# Fitting a nanobody to reactive intermediate/imine deaminase

This site on reactive intermediate/imine deaminase poses a mixed chemical problem. It is built mostly from loops, where hydrophobic side chains lie among polar groups, exposed backbone and acidic residues. A binder has to cover the greasy patches while compensating the polar groups for the water they lose.

Target sequence: MQTAIFSSDAPQPIGPYSPAISFGNLVFISGQGPVDPATQTLVGGDFTVQVRQVFTNLDTLLKASGCSRSQVLKVSVFLQNLDDFQIMNAVYTDYFQGCTYPARTTIQAARLPLDILVEIDMIAYRE

Starting nanobody: QWQLVESGGGLVQAGGSLRLSCTASGFTFSLYYMAWYRQTAGNEREWVAFIDPEGGASYAKSVKGRFTISRDNAKNTVYLQMNSLKPEDTAVYYCATLEPVSPYLRIRHWGQGTPVTVSS

The predicted pose of the binder on its target:
């Protein structure tokens, strides 16, 4: 049976989707954009500011789901511009330092909602 | 032109209650998400509550269980019922109209704000 997972400390879902959903030991985390949960609006600023907020939001939902970053199995990275790959990869490497790296897809999107620079989703497991 | 006019702010003792209202004009109110935000001096506005066009509500952790957002689409009005008020709830409260661009929100218009002071 699937279970929706919410956190008041995360961006609130706007539309017909769950922030995260679990089935058995698997957890699926919706794509996260650079939303500041305190304001529930997009952070401004450059790519580094945006991608750091995205990882913060993912981490919040992982914890709400009973997972840690070491339990992430798959990451999908959607960039507005692949020229930002090196910055994304640096933040990503730091986030997963000390972990087995998850499987990953990275692509450039034709356009992201509200012209954000990055969106990332994850699949994780819990015990 | 889009207008949002808040009312109902004031001074209240800790533990008390207050009801804010925000009346909208200049747009089709029933199609939009409405929200309450609040702001203390020197800080960014923080989210308090959302309400979707059908009345589905979401709340910030700090107010959940104490505050209730509601709307009356016939009167173009959104409300915030604030119970069990704490000194930490002291702020200027703003009504906002939001346009969802799933999975994100865009602020379309802000009200002028109504001050709330909760004394201990």

All structures and binding effects here are computed with a model, not measured. Numbering is sequential along each chain and follows no antibody scheme. Each trial makes one mutation in the reference, meaning the best design so far.

## CDR3's flank and the CDR1 and CDR2 contacts

Trial 1. Binder Arg108, in CDR3, has no stable contact with the target. What does Arg108Val do?

Prediction: The mutation is favored by the calculation and joins the reference. Valine makes no lasting contact either, so the contacts do not explain the gain.

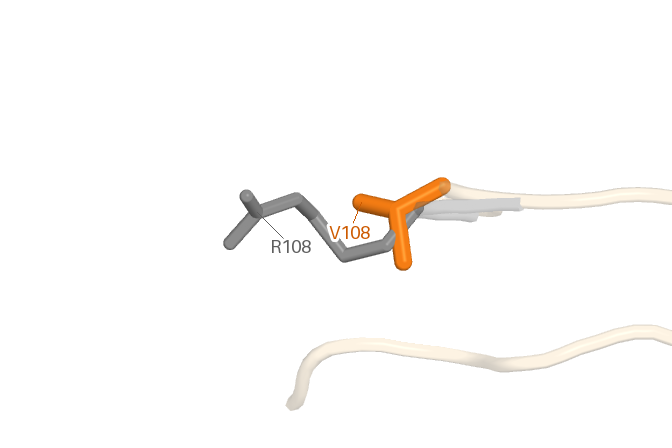
Arg108Val, with the old side chain gray and the new one orange; target residues, blue in close-ups, are too distant to appear here. Each close-up shows one of several predicted models, with close polar atoms joined by dashes; a bond that most other predictions lack is treated as absent in the text.

Trial 2. In the binder's CDR1, Tyr33 rests against target Ile14. How does Tyr33Arg fare?

Prediction: Predicted binding is far weaker, and tyrosine stays. The model cannot place this variant reliably, so its contacts are unknown. A flexible, charged side chain is probably a poor cover for hydrophobic isoleucine.

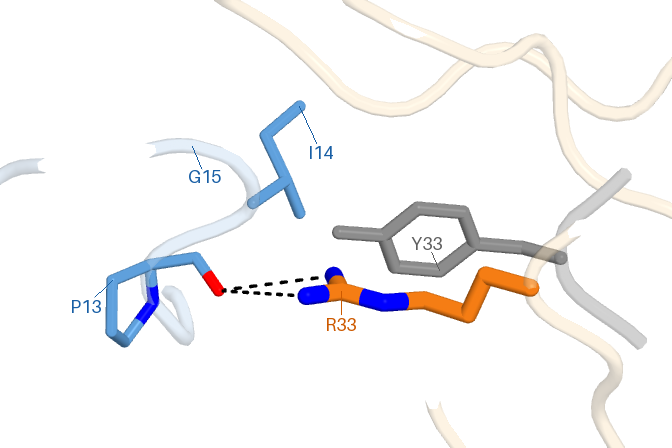
Tyr33Arg beside target Pro13, Ile14 and Gly15.

Trial 3. Binder Phe50, in CDR2, lies against target Gln12, Ile14 and Gln40. What follows from Phe50Leu?

Prediction: The variant is predicted to bind worse and is set aside. Leucine only grazes Gln12 and Ile14 and loses Gln40. It is still hydrophobic, but seems to lack the breadth to span this patch.

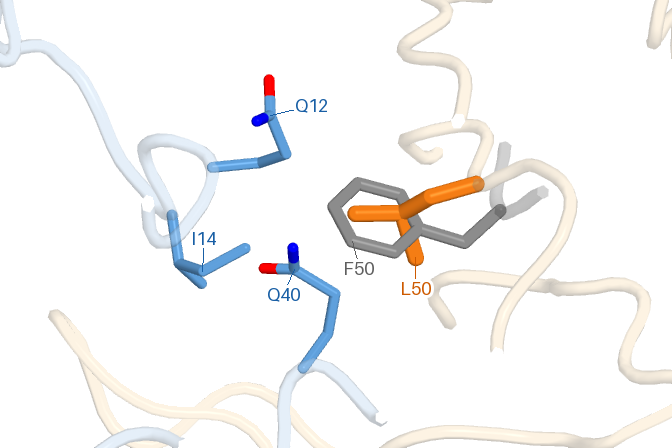
Phe50Leu with target Gln12, Ile14 and Gln40.

Trial 4. Tyr33Asn puts a small amide where the binder's ring meets target Ile14. What is the effect?

Prediction: The calculation strongly disfavors it, and the reference is unchanged. No dependable bound arrangement emerges. Asparagine is plausibly too short and polar to replace the ring's surface.

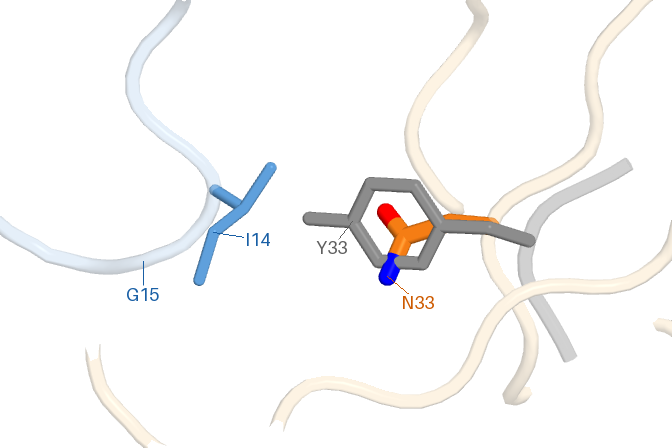
Tyr33Asn near target Ile14 and Gly15.

## Along the CDR3 loop

Trial 5. Binder Ser102 hydrogen-bonds to the backbone of target Ile14. What happens with Ser102Gly?

Prediction: Predicted binding is stronger, and Gly102 is carried forward. The hydrogen bond disappears, leaving only a light touch on Ile14. Glycine may relieve crowding or let the loop bend more comfortably, repaying the lost bond.

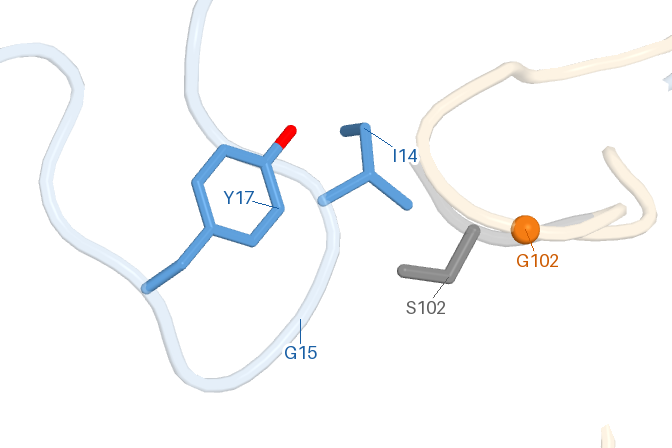
Ser102Gly with target Ile14, Gly15 and Tyr17.

Trial 6. Binder Tyr104 nestles among target Gly33, Val35, Leu42, Pro113 and Ile116, and hydrogen-bonds to Glu119 and the Gly33 backbone. How does Tyr104His compare?

Prediction: It is predicted to bind much worse, so tyrosine remains. Histidine still meets Val35, Leu42, Pro113 and Ile116, but the hydrogen bonds are gone. Its shorter side chain probably cannot reach the polar partners available to tyrosine's hydroxyl.

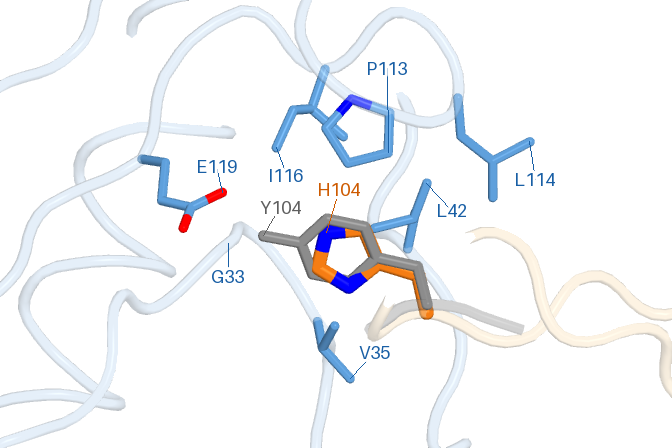
Tyr104His among target Gly33, Val35, Leu42, Pro113, Ile116 and Glu119.

Trial 7. Binder Pro100 just brushes target Ile14. What comes of Pro100Leu?

Prediction: The mutation is heavily disfavored by the calculation and is dropped. Leucine makes fuller contact with Ile14, while binder Phe50 loses its contact with target Gln12. The added bulk may push neighboring parts of the interface out of position.

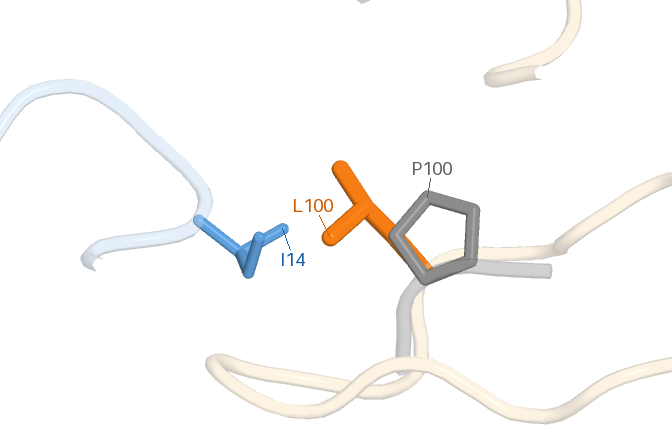
Pro100Leu next to target Ile14.

Trial 8. Pro100Ala replaces the same proline, with its faint contact to target Ile14. Which way does the calculation go?

Prediction: This variant is predicted to bind better and becomes the reference. Alanine also only skims Ile14. Taken with the leucine result, this suggests that the position suits a small residue, and that releasing proline's backbone constraint may help the loop settle.

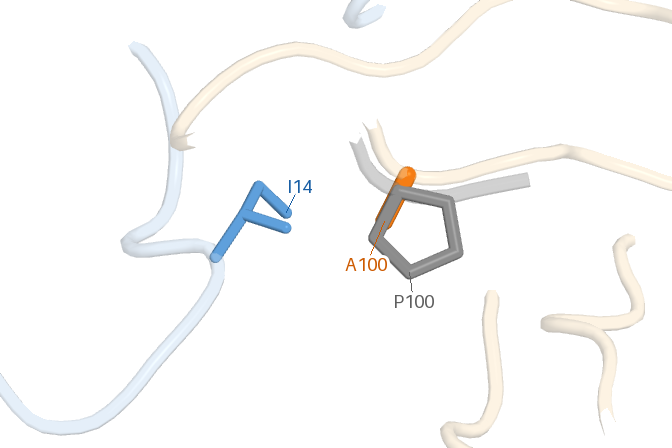
Pro100Ala next to target Ile14.

Trial 9. Binder Val101 sits against target Leu114. What does Val101Tyr change?

Prediction: Predicted binding is weaker, and valine is kept. Tyrosine touches target Pro113 as well as Leu114, so the contacts alone do not account for the loss. Accommodating the large ring may strain the loop.

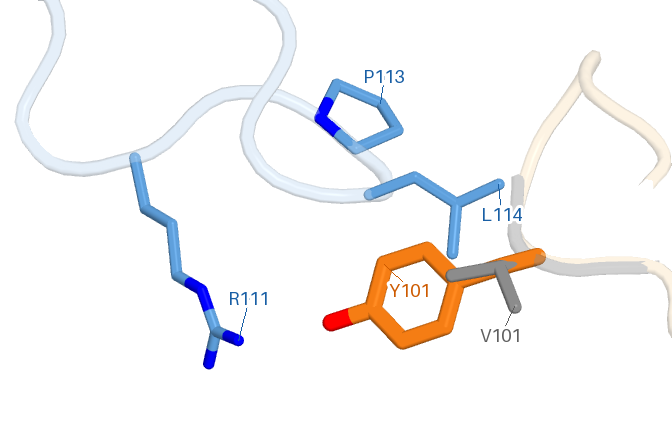
Val101Tyr with target Arg111, Pro113 and Leu114.

## Around target Ile14 and the neighboring pocket

Trial 10. Tyr33His changes the CDR1 ring that covers target Ile14. How does it fare?

Prediction: Histidine is disfavored by the calculation and is not adopted. It makes only glancing contact with Ile14. The penalty is milder than with arginine or asparagine, suggesting that a smaller, more polar ring does part of tyrosine's job.

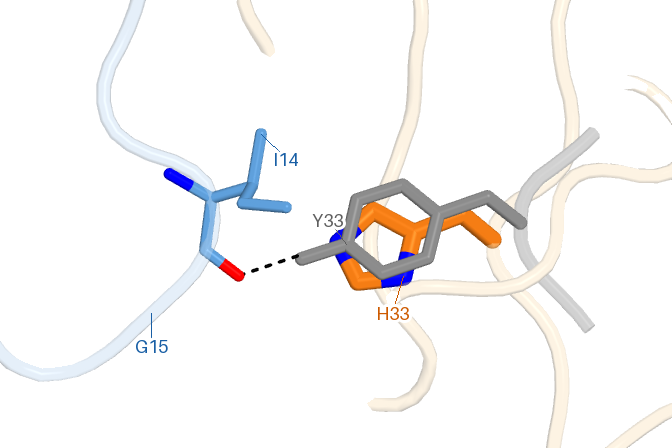
Tyr33His beside target Ile14 and Gly15.

Trial 11. In CDR3, binder Pro103 leans on target Tyr17 and Pro113. What is the result of Pro103Leu?

Prediction: The variant is predicted to bind far worse, and proline stays. Leucine keeps Tyr17 but loses Pro113, and binder Arg106 parts from target Leu114. Proline's compact ring probably both fits this spot and shapes the loop for its neighbors.

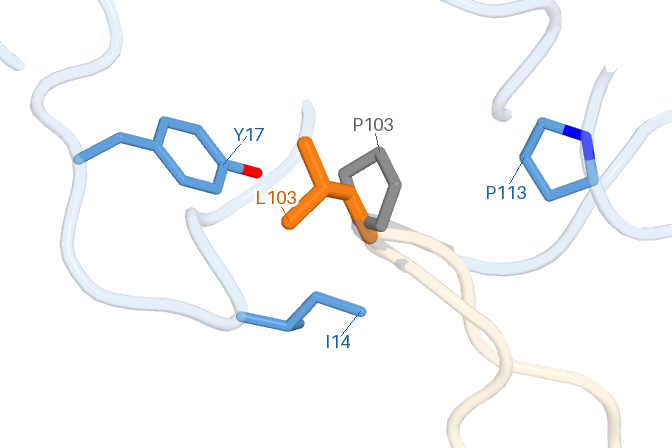
Pro103Leu with target Ile14, Tyr17 and Pro113.

Trial 12. Binder Leu105, also in CDR3, contacts target Ile14. What does the isomer swap Leu105Ile do?

Prediction: Predicted binding is much weaker, leaving the reference as it is. Isoleucine keeps Ile14 and adds target Gln40 and Thr41, while binder Val101 gains target Pro113. However, binder Phe50 loses target Gln12, and binder Glu44 comes near target Asp36, another negative charge. Branching closer to the backbone may shift the binder's seating at a cost that outweighs the added contacts.

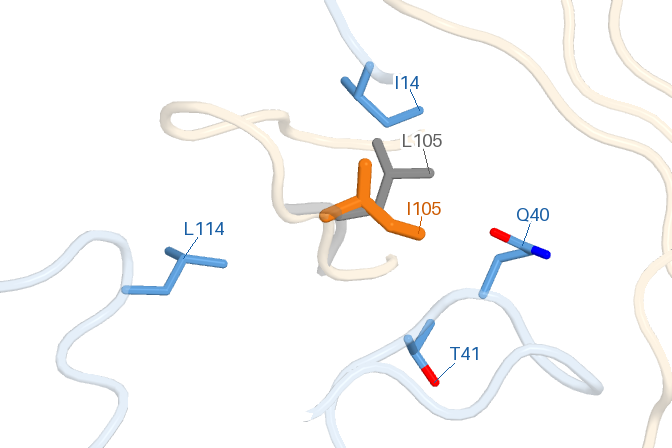
Leu105Ile among target Ile14, Gln40, Thr41 and Leu114.

Trial 13. Gly102, in the binder's CDR3, lightly touches target Ile14. How does Gly102Asn compare?

Prediction: The calculation strongly disfavors it, so glycine remains. Asparagine hydrogen-bonds to the Ile14 backbone and binder Val101 gains target Pro113, but the salt bridge from binder Lys61 to target Asp9 is lost. Serine and asparagine both bond to Ile14 and both trail glycine, so space or backbone freedom seems to matter more here.

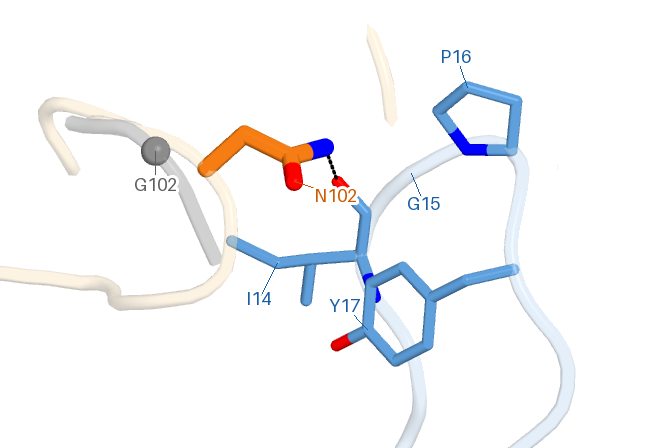
Gly102Asn with target Ile14, Gly15, Pro16 and Tyr17.

Trial 14. Phe50Thr alters the CDR2 residue that spans target Gln12, Ile14 and Gln40. What happens?

Prediction: It is predicted to bind far worse, and phenylalanine is retained. Threonine has no persistent target contact. Binder Val101 picks up target Pro113, while binder Lys61 loses its salt bridge to target Asp9. The decline from phenylalanine through leucine to threonine suggests a need for broad nonpolar surface.

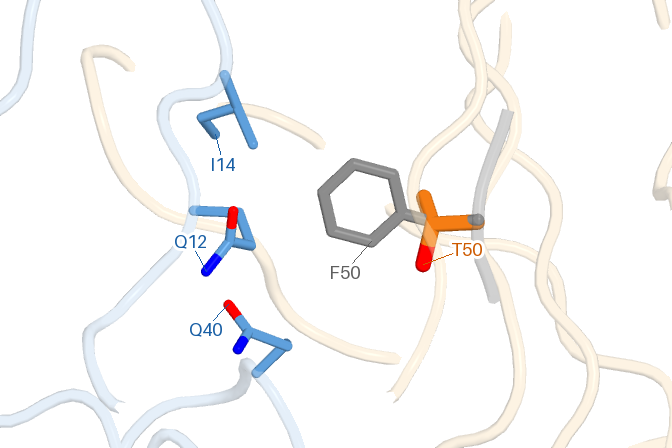
Phe50Thr with target Gln12, Ile14 and Gln40.

Trial 15. Tyr104, in the binder's CDR3, occupies a largely hydrophobic pocket and hydrogen-bonds to target Gly33 and Glu119. What does Tyr104Lys, with its positive charge, do?

Prediction: Predicted binding is far weaker, and the mutation is discarded. The modelled placement is too uncertain to assign contacts. Lysine could in principle pair with Glu119 but, like histidine, it probably cannot reproduce the combination of a ring and a well-placed hydroxyl.

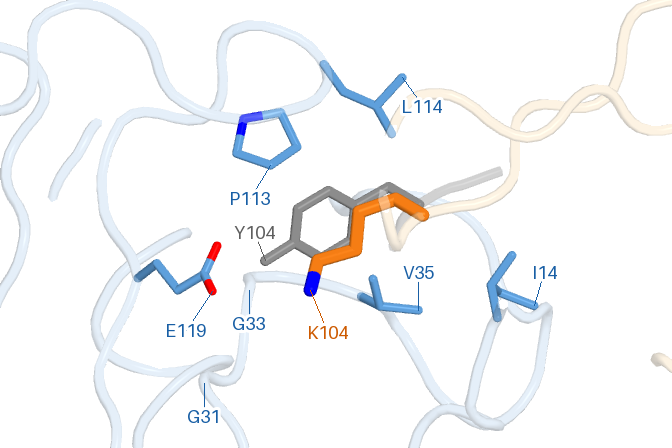
Tyr104Lys with target Gly33, Val35, Pro113, Leu114 and Glu119.

## The interface as a whole

The best design carries Pro100Ala, Ser102Gly and Arg108Val. It is predicted to bind far better than the start, and its interface is modelled with confidence.

Final sequence: QWQLVESGGGLVQAGGSLRLSCTASGFTFSLYYMAWYRQTAGNEREWVAFIDPEGGASYAKSVKGRFTISRDNAKNTVYLQMNSLKPEDTAVYYCATLEAVGPYLRIVHWGQGTPVTVSS

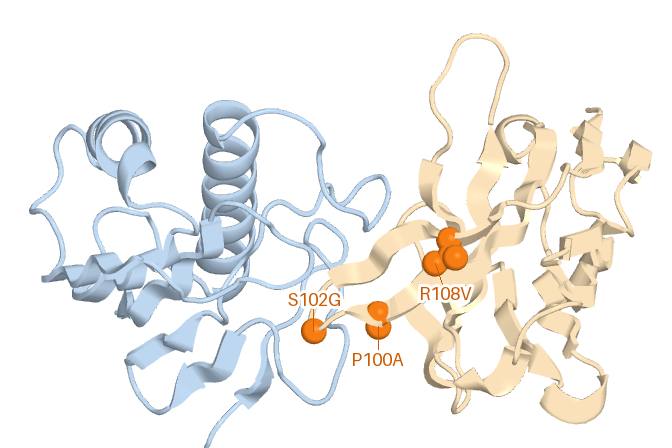
The final complex, with the target pale blue, the binder pale orange and the side chains that differ from the start as orange spheres.

The predictions favor tyrosine at binder position 104, where its ring meets the pocket's hydrophobic walls and it bonds to target Gly33 and Glu119. Around target Ile14, they favor broad aromatics, Tyr33 and Phe50, together with the particular shape of Leu105.

Within CDR3, the calculation prefers small residues at 100 and 102, valine at 101 and proline at 103. Valine is also preferred to arginine at 108, without steady target contact. In the modelled framework, Tyr37 bonds to the backbone of target Thr39, Trp47 lies against target Gln12, Thr39 and Gln40, and Lys61 pairs with target Asp9, though no trial mutates these positions.

The predictions argue against shrinking the aromatics or replacing Tyr33 or Tyr104 with a positive charge. They also argue against adding bulk at positions 100 to 103 or moving the branch at 105, even when the change brings a new contact.